Designing a minibinder against ribosomal protein S18-alanine N-acetyltransferase

The surface covered by the binder was a stretch of strands and loops, edged by helices, on ribosomal protein S18-alanine N-acetyltransferase from Actinomycetota. It mixed hydrophobic and aromatic side chains with scattered charges.

Target sequence: MRRRHLRQVLRIDHAVYPRPWSLGLYLGELATIEGRSYLVARRGTQVVGYAGLMVIAGDAHVTTVAVAPSHQHQGIGTRLLLVLVRDAVALGAERITLEVRASNREAQSLYGRFGFAPAGIRKGYYVDNREDAVIMWAIDVTGEEHAARLAGIEASLPRPSVLQGVRSA

Starting binder, 81 residues: MERFLRKLRRYKEEILRYIEEYSGAEEAIREFERMHRELLEEVKEFGEDDPELKRRFEDFRFEMMDLIMMFWARVNGPRNF

Here is the predicted structure of the unmutated complex.
Amino acid sequence: MRRRHLRQVLRIDHAVYPRPWSLGLYLGELATIEGRSYLVARRGTQVVGYAGLMVIAGDAHVTTVAVAPSHQHQGIGTRLLLVLVRDAVALGAERITLEVRASNREAQSLYGRFGFAPAGIRKGYYVDNREDAVIMWAIDVTGEEHAARLAGIEASLPRPSVLQGVRSA
Amino acid sequence: MERFLRKLRRYKEEILRYIEEYSGAEEAIREFERMHRELLEEVKEFGEDDPELKRRFEDFRFEMMDLIMMFWARVNGPRNF
């Protein structure tokens, strides 16, 4: 993710989240040199999704994952998570956590494929409807079992992702 | 062990003070990074001989990450997944 993507990122953010992040928040995350990974998924010049995380004290927290409504259910979220989780490991993360709506069983199932398991509840976390968040953790993400899990997910995709800015080869 | 547990309690109180008295999530993150580096050295030096010390360190890491991320979300808004 680069500053030039933020107009399109914010457009998706406003469409997907009840409380969108500000331009200033995204600029602050992009200006942070260490312990951040922010990605965009593109089709041509069009941004169709994005994701980000922060690494703190050897633990990663997934801060956002979004796919444009017109491009959902096409494996874009899976592709974003593959790169994001690998970036977390490359940044030194031993464990990864996220929050997900208790009602969003599809997202919880996807995270389960990546090795996330339920570990707690944040009551009333989502301010729009006072929905609880499920806290999920993936542990031992530097291990061979986790690497094999990611490789299996990648192999199940109908076509490899084209990576740019991380490794274009 | 008793000295290590007192250190963990002191560090938790410092993080809670940043969360309660400061609006800056970034300061709490920086302090946790410092605390983690110091505790990690102690766990490396003594953790093989005292598995409980390692377990207490891991519990502390989970708890602090939880507190910091809850504070960060309060300031910046929660995100849907």

The binder's second helix lay against target I56 and A57. Its third helix crossed target M54, D59, H61, R122 and W137, and its C-terminal loop reached target Y17, Y125 and Y126. All structures and effects on binding described here came from computational prediction, not from experiment. Each mutant carried substitutions in the binder and was compared with the template, the best design up to that point.

1. Under H to Q at position 36, R to I at 61 and D to P at 66, predicted affinity moved sharply downward. In the template, H36 touched target A57, R61 formed salt bridges with target D59 and E94, and D66 paired with target R122. The mutant could not be placed reliably. Lost charge pairs and a proline within the third helix were both plausible causes.

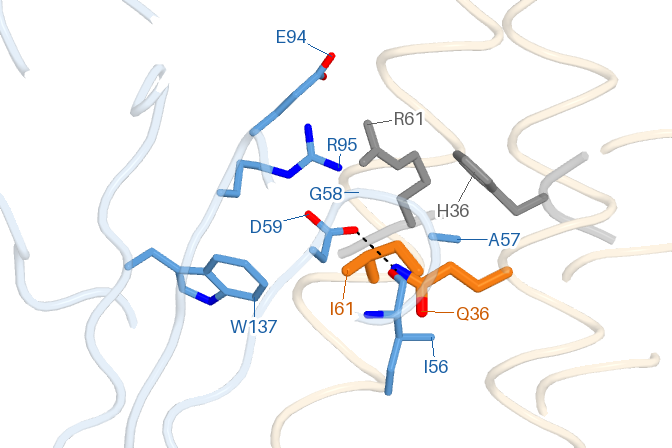
R to I at 61 and H to Q at 36, with old side chains gray, new ones orange, and target residues, including A57, D59 and E94, blue. These views use one predicted model apiece and draw its polar contacts as dashes; the text follows the consensus of the predictions, so the two can differ.

2. For M to I at position 69, predicted binding was higher, and this mutant became the template. On the third helix, methionine had touched target M54 and H61. Isoleucine kept only H61, while binder I68 gained target I56 and binder R79 lost some contacts. A shorter, less flexible side chain may have seated the helix better.

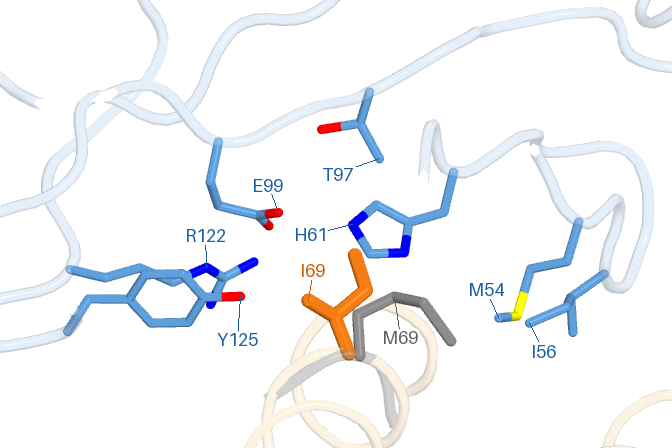
M to I at 69, near target M54, I56 and H61.

3. For the variant with I to V at position 29 and W to E at 72, the modelled strength of binding shrank. V29 still met target I56. E72 kept target M54 but lost the tryptophan's contact with target E29, and binder E26 lost its salt bridge to target R36. Replacing a large ring with an acid near another acid probably hurt, although that substitution was not tested alone.

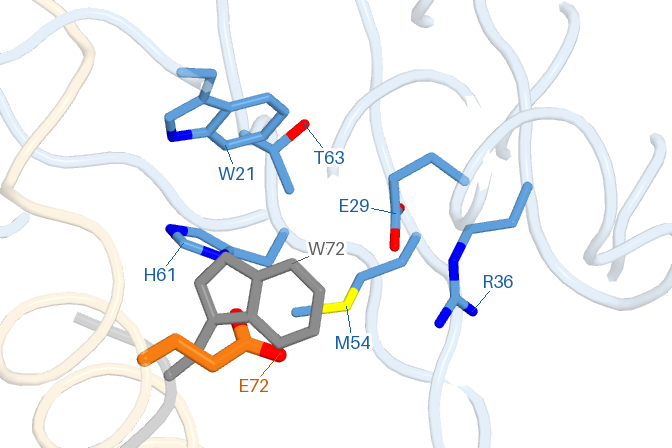
W to E at 72, near target W21, E29 and M54.

4. Carrying E to N at position 33 and M to F at 65, the modelled complex appeared more stable than the template, and both substitutions were kept. N33 gave up contact with target I56 but preserved the hydrogen bond to the target backbone at A57. F65 retained methionine's contacts with target I56, D59, H61 and W137 and added A60 and T97. The ring seemed to fill this site more fully, though N33 may have shared the credit.

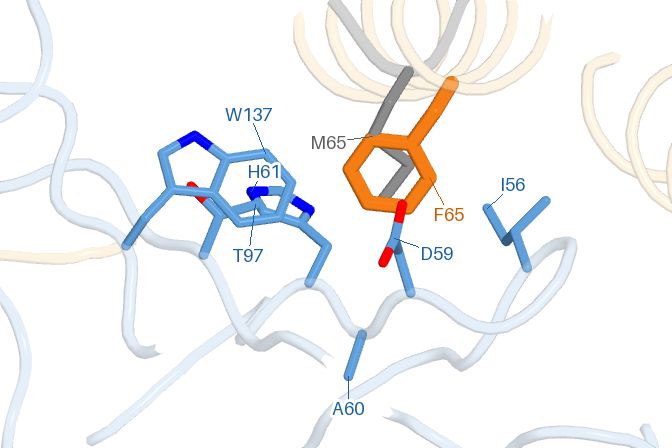
M to F at 65, among target I56, H61, T97 and W137.

5. Under N to H at position 80, predicted affinity hardly moved, so the template stayed. This loop asparagine had hydrogen bonded to the backbone of target V62 and, through its own backbone, to target Y126. Histidine only grazed target Y17, R101 and Y126, suggesting that those bonds contributed little.

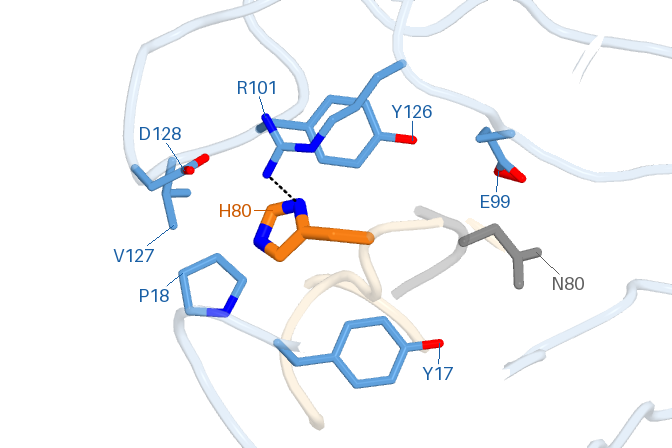
N to H at 80, near target Y17, R101 and Y126.

6. For P to A at position 78, computed binding was about steady, and the substitution was not adopted here. Proline had rested against target Y125 and Y126, whereas alanine met only Y125. The binder's loop apparently did not depend on proline's rigidity.

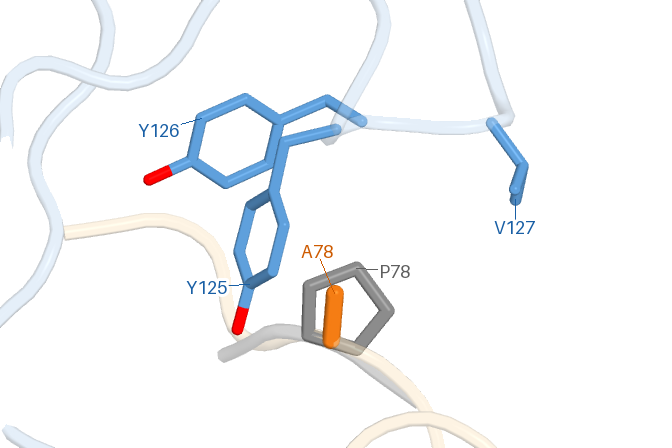
P to A at 78, beside target Y125, Y126 and V127.

7. For the variant with H to L at position 36 and F to M at 65, the predicted strength of binding shrank greatly. L36 still touched target A57 but could not make histidine's hydrogen bond to its backbone. M65 lost target A60 and T97, and binder F32 lost target A57. Both helices seemed to hold this patch more loosely.

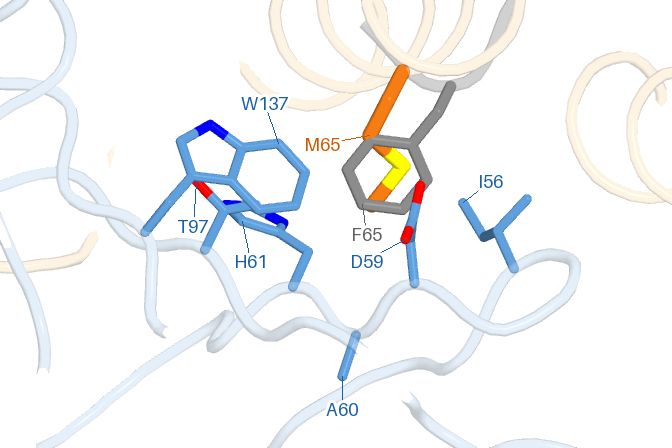
F to M at 65, among target A60, H61, T97 and W137.

8. Carrying F to N at position 65, the modelled complex appeared less stable than the template. Asparagine formed hydrogen bonds with target D59, H61 and the backbone of I56, but no longer reached A60, T97 or W137. This single substitution suggested that new polar bonds could not repay the loss of broad hydrophobic packing.

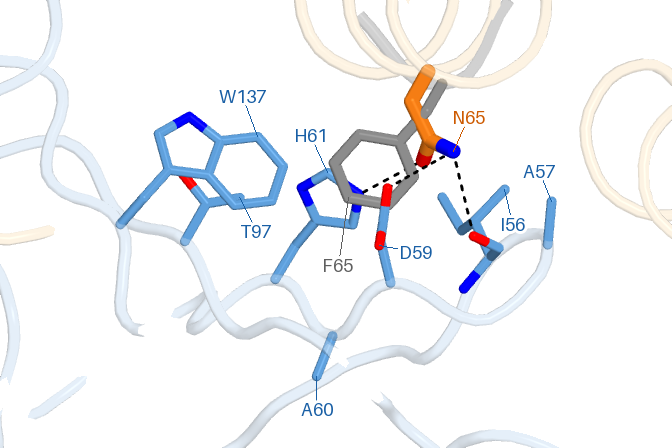
F to N at 65, among target I56, D59 and H61.

9. Under M to L at position 70, P to A at 78 and F to V at 81, predicted affinity moved upward, and all three entered the template. L70 kept target Y125 and released R122, while A78 lay against target Y125 and Y126 as proline had. F81 had packed against target V65, A107 and Y111; V81 instead made a backbone hydrogen bond to Y111. Binder R79 regained one to target Y126. Smaller side chains may have let the loop settle, but no one substitution could be credited.

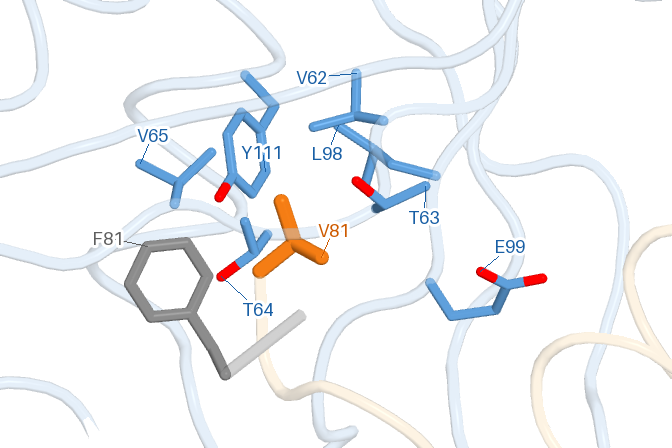
F to V at 81, near target V65, L98 and Y111.

10. For F to W at position 32 and N to F at 80, predicted binding was lower. W32 kept target A57 but lost I56. Where N80 had made only glancing contact, F80 pressed against target H61, T63 and E99. Meanwhile, binder L70 and A73 lost target Y125, and binder W72 lost target T63, so the added bulk may have displaced existing packing.

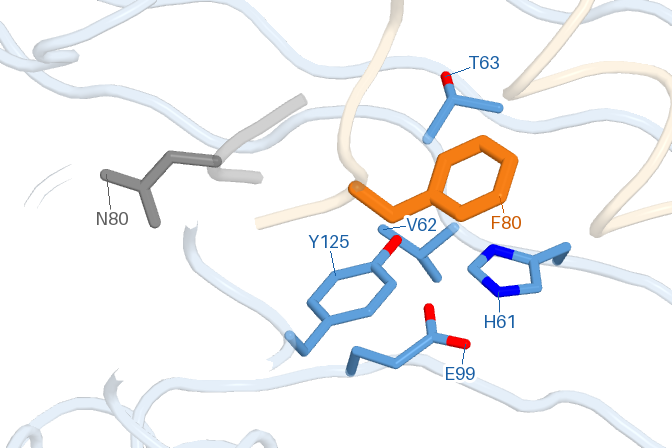
N to F at 80, near target H61, T63 and E99, with the old binder laid onto the new pose.

11. For the variant with N to E at position 33, F to M at 65 and I to M at 69, the computed strength of binding shrank markedly. These reversions undid mutants 2 and 4. E33 regained target I56 and M69 regained target M54, but M65 lacked the ring's contacts with target T97 and W137. The earlier substitutions, as a group, evidently still mattered with the altered loop.

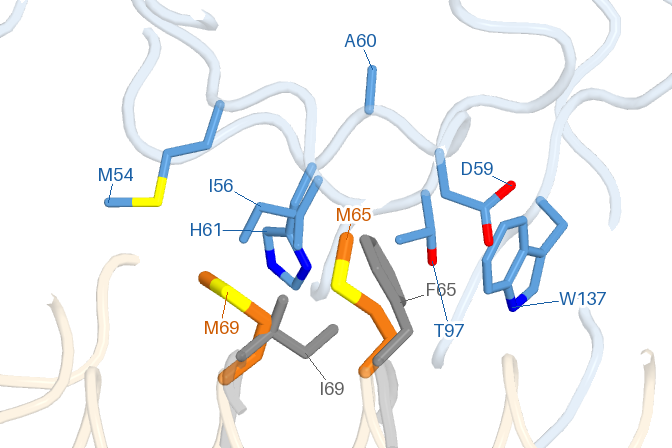
F to M at 65 and I to M at 69, near target M54, H61, T97 and W137.

12. Carrying F to Y at position 65, the predicted complex appeared less stable than the template. Tyrosine gained a hydrogen bond to target H61 but lost D59 and W137, and binder W72 came away from target W21 and T63. Accommodating one extra hydroxyl seemed to disturb packing further along the helix.

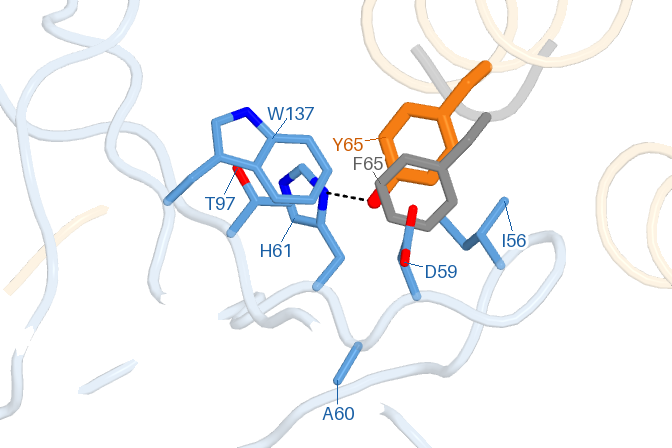
F to Y at 65, among target D59, H61 and W137.

13. Under R to E at position 61 and V to L at 81, expected affinity moved steeply downward. R61 had bonded to target D59 and the backbone of A57, whereas E61 scarcely reached A57. L81 traded target Y111 for contacts with V16, Y17, R101 and N104. Reversing a charge beside target D59 was a likely cost, though the rearranged tail could also have contributed.

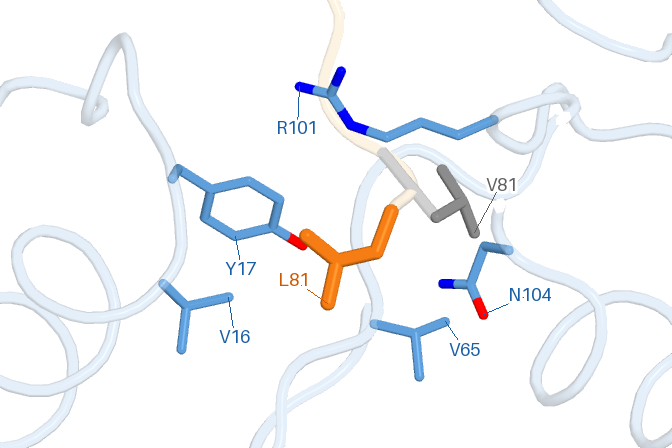
V to L at 81, near target V16, Y17, R101 and N104, with the old binder laid onto the new pose.

14. For I to M at position 69, L to Q at 70 and V to F at 81, modelled binding was much lower. M69 added target M54 and I56, Q70 exchanged target Y125 for R122, and F81 packed along target V62 to V65, L98 and Y111. These wider contacts did not explain the loss, though mutant 2 had already favored isoleucine at 69.

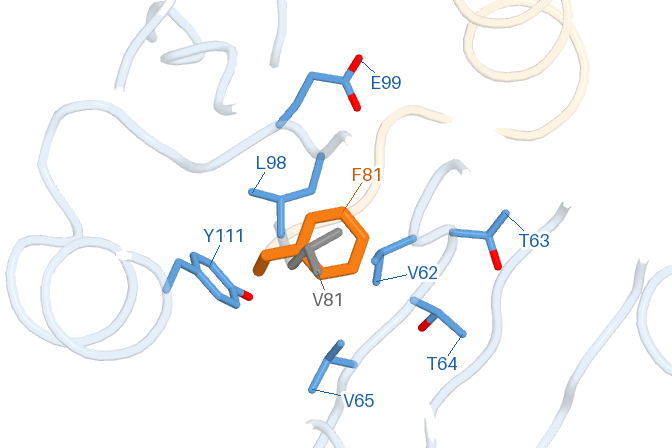
V to F at 81, near target V62, V65, L98 and Y111.

15. For the variant with A to W at position 78 and V to A at 81, the predicted strength of binding shrank. W78 kept target Y125 but lost Y126, and A81 lacked the backbone hydrogen bond to target Y111. Binder L70 and A73 also left target Y125, perhaps crowded out by the tryptophan.

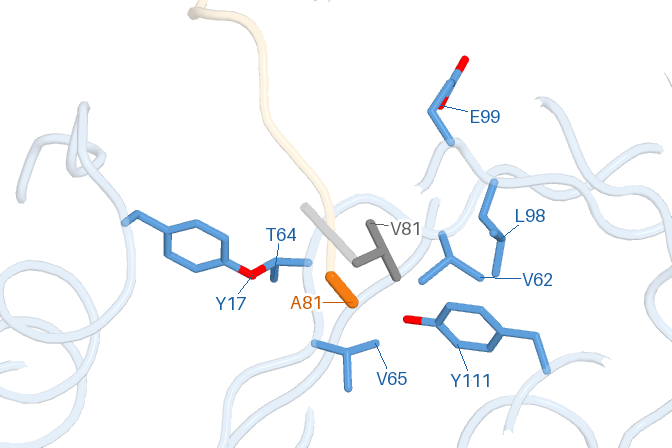
V to A at 81, near target Y17, V65 and Y111.

16. Carrying H to Y at position 36, F to W at 65 and W to I at 72, the computed complex appeared less stable than the template. Y36 touched target G58 as well as A57. W65 kept phenylalanine's partners, although binder F62 lost target W137. W72 had covered target W21, M54 and T63, while I72 merely brushed M54 and I56. Either crowding at 65 or lost packing at 72 could have been responsible.

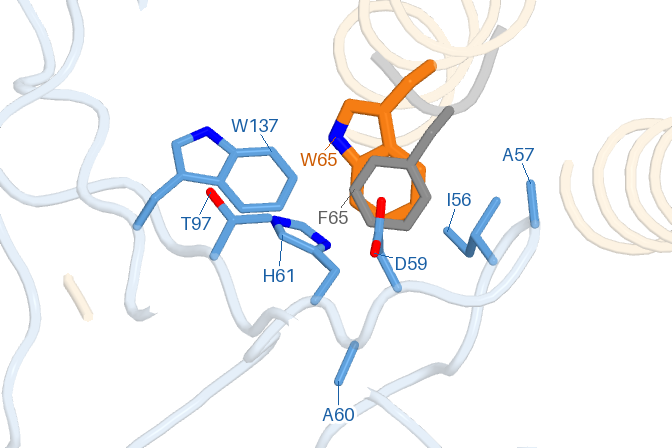
F to W at 65, among target I56, H61, T97 and W137.

17. Under H to F at position 36, F to Y at 65 and A to M at 78, predicted affinity fell far. F36 added target G58, and M78 lost target Y126. Y65 again hydrogen bonded to target H61 and lost W137. The drop exceeded that of mutant 12, suggesting a further cost from one or both of the other substitutions.

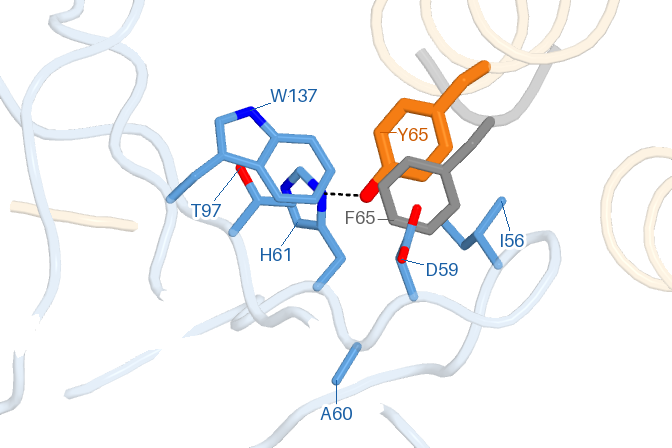
F to Y at 65, among target H61, T97 and W137.

18. For D to E at position 66, predicted binding was roughly steady, and the template was retained. Both acids formed a salt bridge with target R122, while binder L70 shifted from target Y125 to R122. The charge pair apparently tolerated either side chain length.

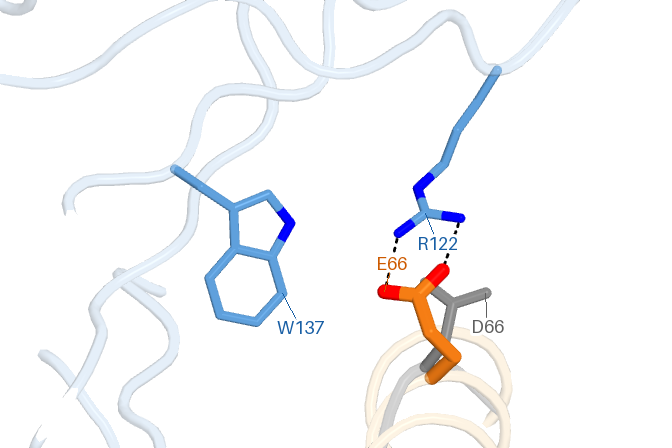
D to E at 66, beside target R122 and W137.

The best design was mutant 9, predicted to bind far better than the start. It carried E to N at 33, M to F at 65, M to I at 69, M to L at 70, P to A at 78 and F to V at 81.

Final sequence: MERFLRKLRRYKEEILRYIEEYSGAEEAIREFNRMHRELLEEVKEFGEDDPELKRRFEDFRFEMFDLIILFWARVNGARNV

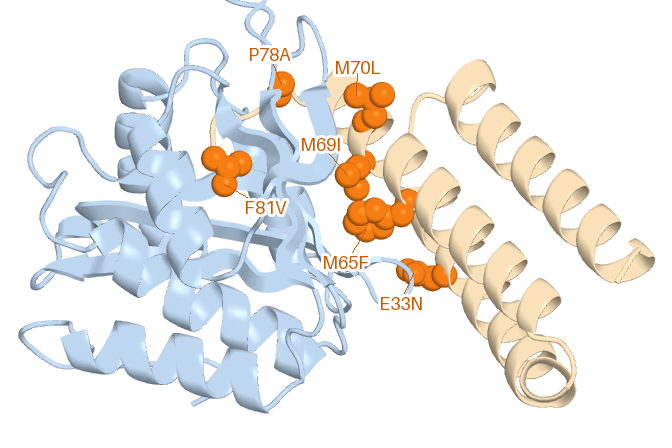
The whole final complex, with the target pale blue, the binder pale orange, and side chains that differ from the start as orange spheres.

The predictions favored a binder whose third helix fitted closely against the target's strands. The clearest preferences were phenylalanine at 65, among target I56, H61, T97 and W137, and isoleucine over methionine at 69. Less direct evidence, from combined substitutions, supported tryptophan at 72 against target W21 and M54, and arginine at 61 beside target D59. Either acid served at 66, opposite target R122. On the second helix, the favored design covered target I56 and A57 with hydrophobic I29 and F32 and polar N33 and H36. Near the target's tyrosines it used modest aliphatic side chains, L70, A78 and V81, while binder R79, never varied, paired with target D13.

The predictions disfavored asparagine or tyrosine at 65, despite their added hydrogen bonds. They also disfavored combinations that put proline in the third helix, removed the charge of R61 or the ring of W72, or placed tryptophan or methionine at 78 or phenylalanine at 80. On this surface, a side chain that fitted without displacing its neighbors seemed more valuable than one that simply touched more residues.